# Antibody swaps against a YkgJ family cysteine cluster protein

The target is a YkgJ family cysteine cluster protein from Euryarchaeota.

Target sequence: MYLSPLNLIPWKKIESWACVHCGKCCSSYDIPVTFEEEERLKKYGNVFKKAKIGLYLRKKKGKCVFWRKNRGCTIYAERPKACRSYPFYVRKEGEEDAYFDGFFIYIDAECRGINKGDPNSLLQWIKYAIEIKNS

Starting antibody Fv, numbered sequentially along each chain (H: heavy, L: light; target residues are unprefixed): VH: EVQLVQSGAEVKKPGSSVKVSCKASGYTFTKYTIHWVRQAPGQGLEWIGYIFPFRDTIKYAQKFQGRVTLTSDKSTSTAYMELSSLRSEDTAVYYCARNLPFTGAFAVWGQGTTVTVSS VL: DIQMTQSPSSLSASVGDRVTITCRASEHIDYLLSWYQQKPGKVPKLLIYNAFRLHEGVPSRFSGSGSGTDFTLTISSLQPEDVATYYCQHDYRSPYTFGQGTRLEIK

In silico complex, binder last:
Amino acid sequence: MYLSPLNLIPWKKIESWACVHCGKCCSSYDIPVTFEEEERLKKYGNVFKKAKIGLYLRKKKGKCVFWRKNRGCTIYAERPKACRSYPFYVRKEGEEDAYFDGFFIYIDAECRGINKGDPNSLLQWIKYAIEIKNS
Amino acid sequence: EVQLVQSGAEVKKPGSSVKVSCKASGYTFTKYTIHWVRQAPGQGLEWIGYIFPFRDTIKYAQKFQGRVTLTSDKSTSTAYMELSSLRSEDTAVYYCARNLPFTGAFAVWGQGTTVTVSS
Amino acid sequence: DIQMTQSPSSLSASVGDRVTITCRASEHIDYLLSWYQQKPGKVPKLLIYNAFRLHEGVPSRFSGSGSGTDFTLTISSLQPEDVATYYCQHDYRSPYTFGQGTRLEIK
Repeated sequence: MYLSPLNLIPWKKIESWACVHCGKCCSSYDIPVTFEEEERLKKYGNVFKKAKIGLYLRKKKGKCVFWRKNRGCTIYAERPKACRSYPFYVRKEGEEDAYFDGFFIYIDAECRGINKGDPNSLLQWIKYAIEIKNS
Repeated sequence: EVQLVQSGAEVKKPGSSVKVSCKASGYTFTKYTIHWVRQAPGQGLEWIGYIFPFRDTIKYAQKFQGRVTLTSDKSTSTAYMELSSLRSEDTAVYYCARNLPFTGAFAVWGQGTTVTVSS
Repeated sequence: DIQMTQSPSSLSASVGDRVTITCRASEHIDYLLSWYQQKPGKVPKLLIYNAFRLHEGVPSRFSGSGSGTDFTLTISSLQPEDVATYYCQHDYRSPYTFGQGTRLEIK
């Protein structure tokens, strides 16, 4: 998630997280796409937008081309790295309350999934975000 | 491969306590929440609480607050549920359960422990 | 606490029928809902998670739909082995309450 103001908090400040499929991040941010993701997603047709500094998912009426109001993301399992790691931001330095397994994990405070779901899901998603950053 | 194996059936008198064990295997014990659920004869499923060993956090349903204690032993990968001041209406099958990765859905269940409270 | 109300409490249907069971949450829980099947004398089995995701190994005749407060479990063509009690459960926040159950029988 790039080019937007972020209110980040350390992961230890929240109890749990689960995606609630609200679509806020799909409308609020420009979603960058890697070359591999372009190759994988081009089967869906005209879904990309070229910008000055890279390739992004196209928006339709201000929302991600893959978002549907009654279903959420129609390609959830195939999402770009930026979407799969959201709302987590992985840094190499930070506060003690952000420390996790050699990294410092921050969360977009605007995500509606904060304090939702099973507490274990938070750790699983943090670990997944770290894996995404290292791939 | 992921398994939850519970202790055997218990017959208890009113006013006593029972402690049910749930031995976990096939995964990293501290990284998952263990939930406890009971089912009285002919009745539905009732959530009791959880313990999350990674952060040492515990939550109870309000109905059980003050009578239930959840603990874990990280060295043996075992969770425990202790219910005190037993009454006849505590007669039930008690389950432990673990969530599916990334979700709070209970994909793995222990075999259940029957607790009978009778005079 | 979030209350989960299932409807109907019981039903009978014939083999091959399309069966629907509903679950209503007392407040908006987004997609954080699961469906379980419990056959007589057995432990509960996860069928559907996140309202619409089929758990691995569950027959494709089972499907889930809904979001927010109203959710549906559908069996597209009832089979004899589907005799069971069905439960919904939310995982939106603790306590993670179950619906009261729906008993399904074959006519």

All structures and binding outcomes here are computed, and none is measured.

## 1. H:Y50K and L:Y31R

Problem: H:Y50 rests on P119, and L:Y31 on H21. Are Y to K at position H:50 and Y to R at position L:31 worth keeping?

Solution: No, predicted binding declines sharply, and no reliable pose emerges. Flexible, charged side chains may be poor substitutes for ring packing, though either swap could be responsible.

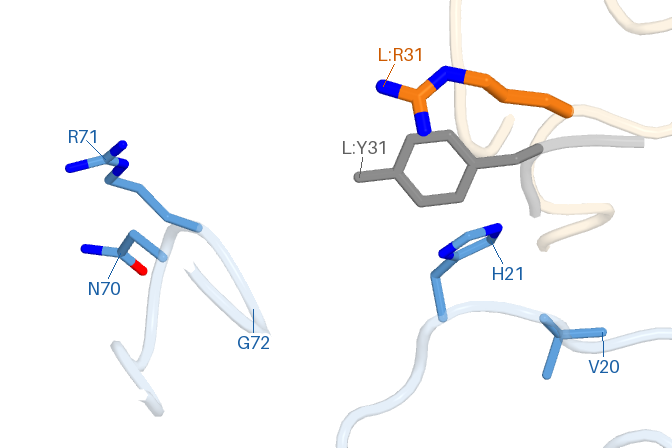
L:Y31R near H21, N70 and R71, with the old side chain gray, the new one orange and target residues blue. Only one of the repeated predictions is pictured each time, with dashes for its possible hydrogen bonds; some don't hold up in repeat predictions, and the text doesn't count them.

## 2. H:Y50S and H:R55W

Problem: H:Y50 touches P119, while H:R55 lies against W11 and hydrogen-bonds to the K12 and I14 backbone. What happens with Y to S at position H:50 and R to W at position H:55?

Solution: Predicted binding deteriorates greatly, leaving the pose uncertain. Serine likely covers little of P119, and tryptophan cannot reproduce arginine's array of hydrogen-bond donors.

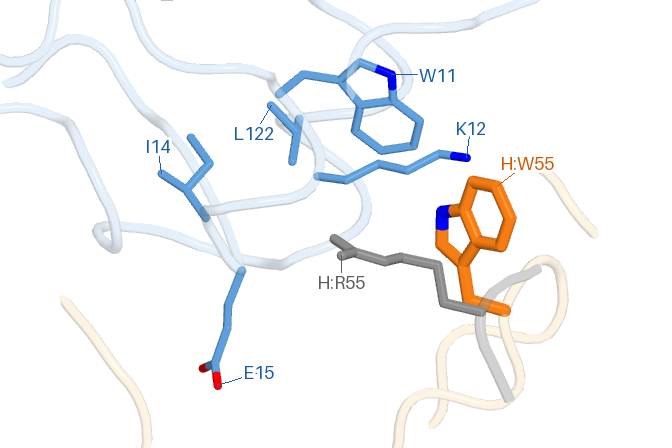
H:R55W near W11, K12 and I14.

## 3. H:F102S and L:D30Q

Problem: H:F102 packs against helical Q124 and W125, and L:D30 against V20. Do F to S at position H:102 and D to Q at position L:30 make the binder less sticky?

Solution: Yes, far less sticky in the model, with no trustworthy pose. Losing a large hydrophobic ring is a plausible cause, but the swaps are not separated.

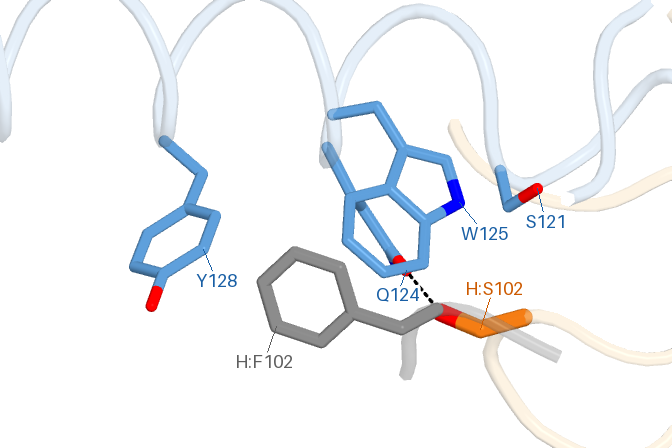
H:F102S near Q124, W125 and Y128.

## 4. H:K59H and H:N99Y

Problem: H:K59 forms a salt bridge with E15, and H:N99 hydrogen-bonds to N120. Do K to H at position H:59 and N to Y at position H:99 make a weaker or stronger partner?

Solution: Much weaker, the prediction suggests, and the pose is unresolved. Mostly neutral histidine probably forfeits the salt bridge, while tyrosine may crowd the target's loop.

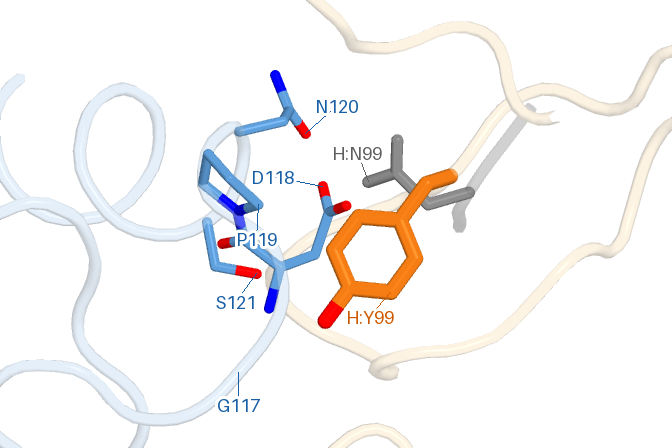
H:N99Y near D118 and N120, laid onto the earlier design's pose.

## 5. H:Y50W and H:F102W

Problem: H:Y50 meets P119, and H:F102 meets Q124 and W125. With Y to W at position H:50 and F to W at position H:102, is the mutant worse than the baseline?

Solution: Yes, it is predicted to bind far worse, without a dependable pose. Both stay aromatic, so size or shape may matter at one site or both.

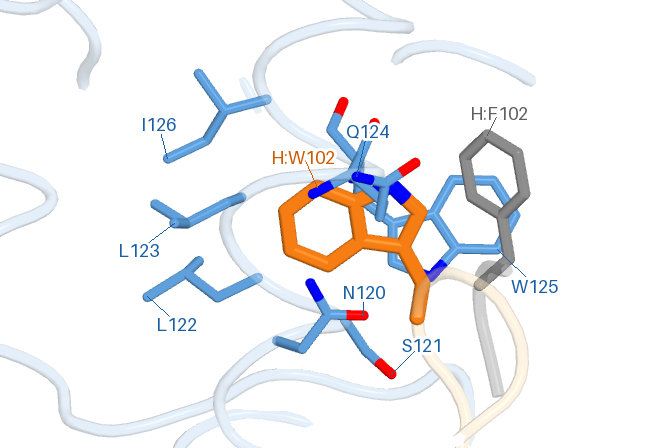
H:F102W near Q124 and W125, laid onto the earlier design's pose.

## 6. H:N99Y and L:Y92F

Problem: H:N99 bonds to N120, while L:Y92 leans on K116 and pairs backbones with G117. Do N to Y at position H:99 and Y to F at position L:92 tighten or loosen binding?

Solution: Modelled binding loosens greatly, and no convincing pose appears. L:Y92F removes only a hydroxyl, so suspicion falls on bulky H:Y99, shared with mutant 4. The starting design remains the baseline.

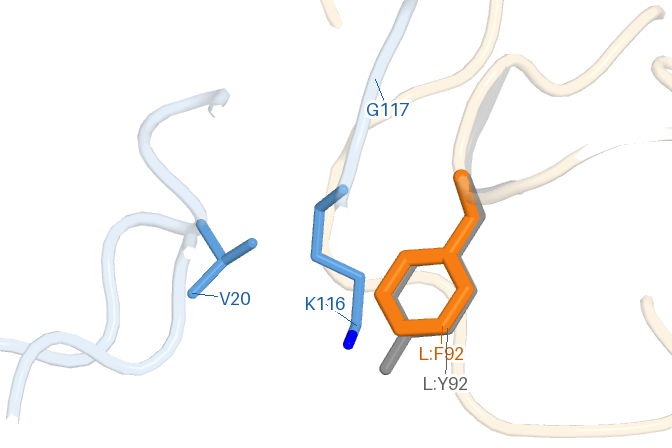
L:Y92F near K116 and G117, laid onto the earlier design's pose.

## 7. H:K31D

Problem: H:K31, in CDR-H1, bonds to N120 through its backbone and sits near the like-charged K127. Is K to D at position H:31 worth adopting?

Solution: Yes, predicted binding improves. H:D31 keeps the backbone bond, touches L123 and forms a salt bridge with K127. Relieving charge repulsion likely helps. This mutant becomes the baseline.

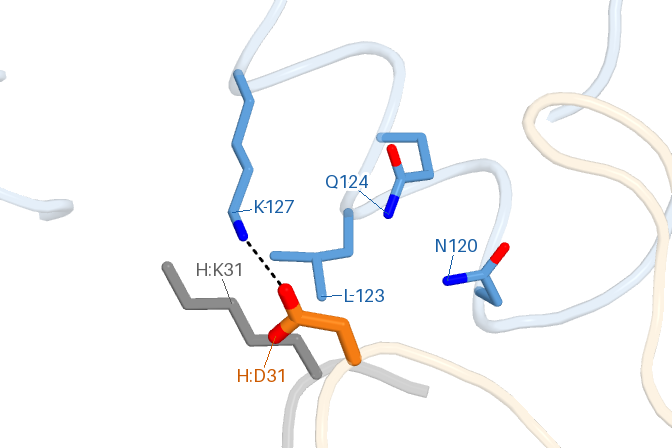
H:K31D near N120, L123 and K127.

## 8. H:R55L and L:R53Y

Problem: H:R55 engages W11 and the K12 and I14 backbone, while L:R53 touches Y76. What follows from R to L at position H:55 and R to Y at position L:53?

Solution: Binding is expected to deteriorate, so the baseline stands. L:Y53 keeps Y76 and adds H21 packing and a bond to the C73 backbone, but H:L55 holds no lasting contact. Losing arginine's reach and hydrogen bonds probably outweighs those gains.

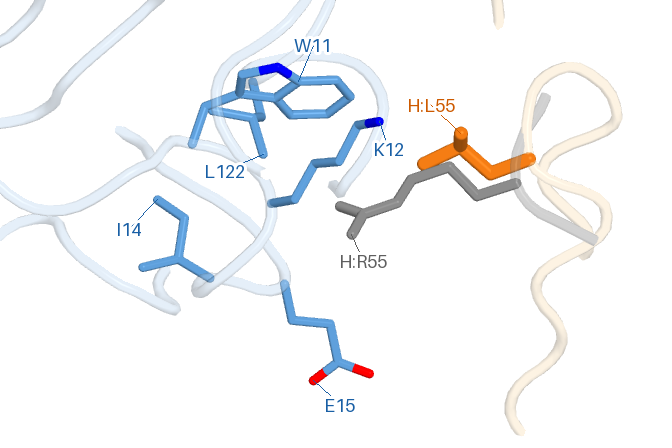
H:R55L near W11, K12 and I14.

## 9. H:F102Y and L:Y31S

Problem: In this baseline, H:F102 packs on Q124, W125 and Y128. L:Y31 touches H21, N70 and R71 and bonds to the K69 and R71 backbone. Do F to Y at position H:102 and Y to S at position L:31 reduce stickiness?

Solution: No, the mutant is predicted to be about equally sticky and is not kept. H:Y102 preserves the ring's contacts, while L:S31 retains only H21. The contacts don't explain why that loss costs so little.

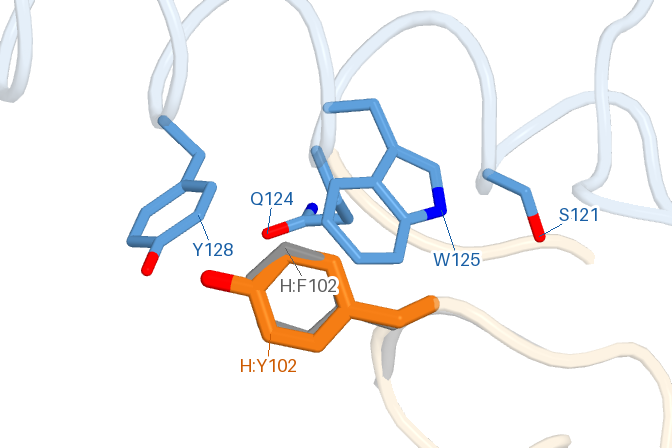
H:F102Y near Q124, W125 and Y128.

## 10. H:D31F and L:D30E

Problem: H:D31 contacts N120, L123 and K127, and L:D30 touches V20. Do D to F at position H:31 and D to E at position L:30 give a weaker or stronger partner?

Solution: Neither, by prediction, so the baseline stays. H:F31 loses the salt bridge but keeps N120 and L123, and L:E30 still meets V20. Avoiding positive charge near K127 may matter more than pairing with it.

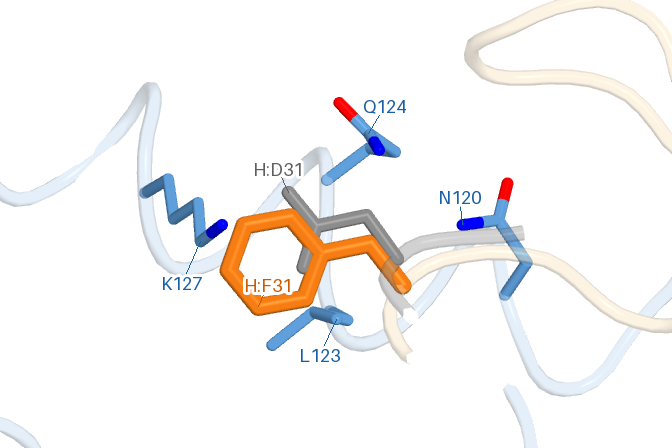
H:D31F near N120, L123 and K127.

## 11. H:F102L

Problem: H:F102, in CDR-H3, spans Q124, W125 and Y128. Is the binder worse after F to L at position H:102?

Solution: Yes, it binds worse in the model, and the swap is dropped. H:L102 keeps Q124 and W125 but misses Y128, and H:N99 stops packing on D118. This helix seems to suit a six-membered aromatic ring, as in F or Y.

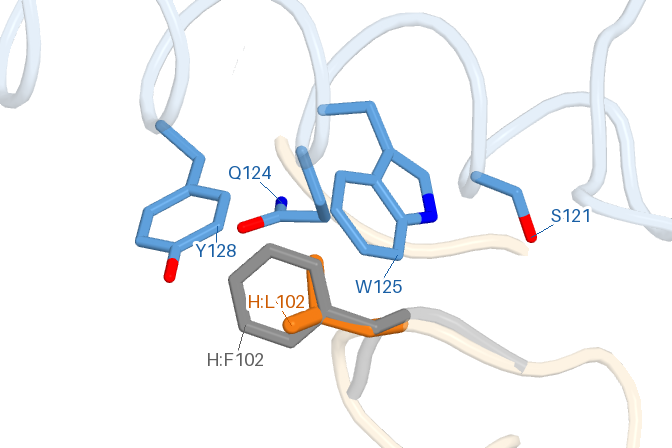
H:F102L near Q124, W125 and Y128.

## 12. L:Y31F and L:Y96F

Problem: L:Y31 packs on H21, N70 and R71 and bonds to the K69 and R71 backbone. L:Y96 bonds to the G117 backbone. Does Y to F at both positions, L:31 and L:96, tighten or loosen binding?

Solution: Predicted binding tightens, and both swaps enter the baseline. L:F31 keeps its packing without the hydrogen bonds, L:F96 only grazes G117 and D118, and L:L32 leaves A18. These losses don't explain the gain, though burying rings without hydroxyls may cost less desolvation.

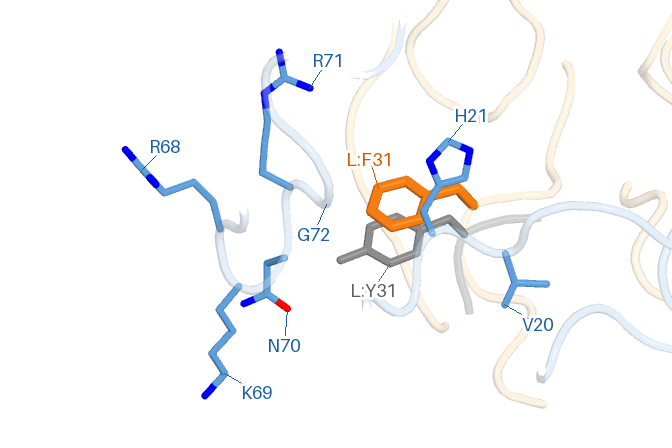
L:Y31F near H21, K69, N70 and R71.

## 13. H:Y32F and L:D91F

Problem: H:Y32 brushes N120 and Q124, and L:D91 pairs backbones with G117. Are Y to F at position H:32 and D to F at position L:91 worth keeping?

Solution: Not especially, as computed binding barely changes and the baseline holds. H:F32 settles against N120. L:F91 keeps the G117 bond, which needs no particular side chain.

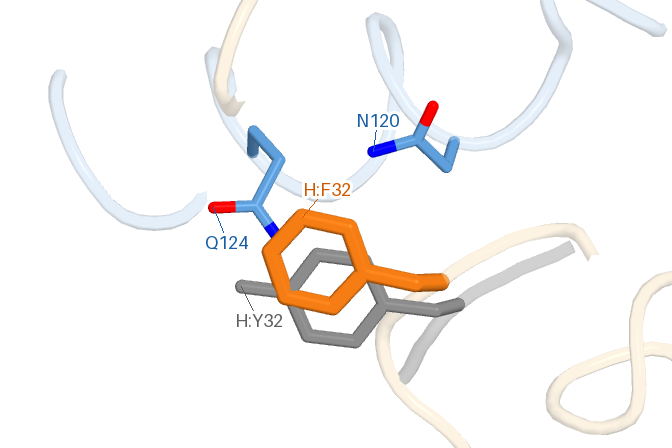
H:Y32F near N120 and Q124.

## 14. H:G104N and L:D91F

Problem: H:G104 hardly reaches D118, and L:D91 bonds to G117 through its backbone. What happens with G to N at position H:104 and D to F at position L:91?

Solution: Predicted binding improves, and both swaps join the baseline. H:N104 packs on G117 and bonds to the D118 backbone, while L:F91 keeps its bond. H:T33 gains P119 packing and an N120 bond, H:N99 shifts from N120 to bond with D118, and H:D31 loses its N120 bond. Asparagine plausibly fills a polar gap, though L:F91 may contribute.

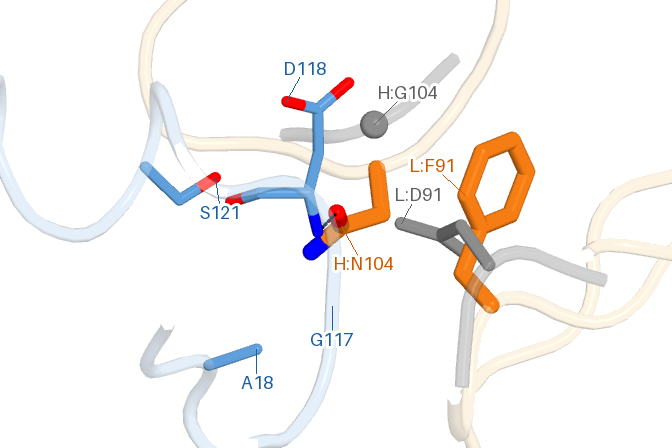
H:G104N and L:D91F near G117 and D118.

## 15. H:N104G and L:F31Y

Problem: H:N104 holds G117 and D118, and L:F31 touches H21, N70 and R71. Do N to G at position H:104 and F to Y at position L:31 make the binder less sticky?

Solution: Yes, less sticky by prediction, so neither is kept. H:G104 scarcely meets D118, and L:Y31 loses R71. H:T33 loses an N120 bond, although H:Y32 and H:N99 now pack there. This supports H:N104 and L:F31 as a pair without separating them.

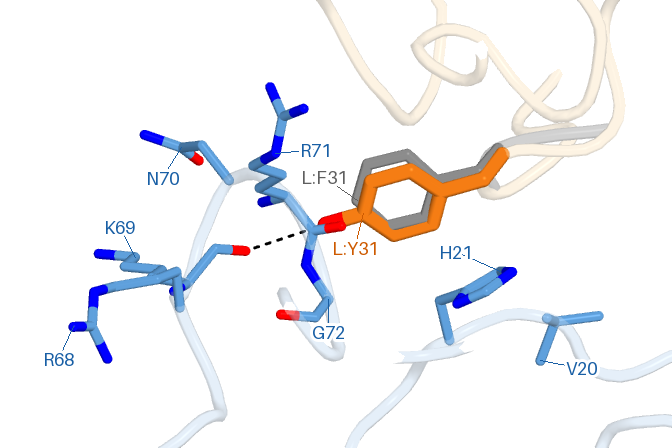
L:F31Y near H21, N70 and R71.

## What this target wants

Mutant 14 is the best overall, predicted to bind far better than the start and with a confident interface. It carries H:K31D, H:G104N, L:Y31F, L:D91F and L:Y96F.

Final sequence: VH: EVQLVQSGAEVKKPGSSVKVSCKASGYTFTDYTIHWVRQAPGQGLEWIGYIFPFRDTIKYAQKFQGRVTLTSDKSTSTAYMELSSLRSEDTAVYYCARNLPFTNAFAVWGQGTTVTVSS VL: DIQMTQSPSSLSASVGDRVTITCRASEHIDFLLSWYQQKPGKVPKLLIYNAFRLHEGVPSRFSGSGSGTDFTLTISSLQPEDVATYYCQHFYRSPFTFGQGTRLEIK

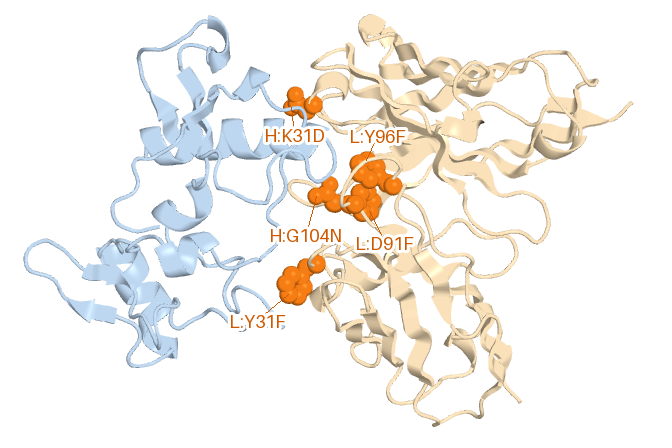
The final complex, with the target pale blue, the binder pale orange and changed side chains as orange spheres.

The predictions favor compact polar side chains around G117, D118 and N120, supplied by H:T33, H:H35, H:N99 and H:N104, alongside backbone bonds from L:F91 and L:Y92. Aromatic rings cover the neighboring surface: H:Y50, H:F52 and H:F54 over P119, L123 and F100, and F or Y at H:102 against Q124, W125 and Y128. Phenylalanine is favored at L:31 and L:96, though only tested alongside other swaps.

At the edges, the models favor H:R55 beside W11, H:K59 opposite E15, and an acidic or neutral H:31 near K127. They disfavor lysine at H:31 and leucine at H:102. On evidence from paired swaps, they also discourage replacing H:Y50 or H:R55, tyrosine at H:99, and serine or tryptophan at H:102.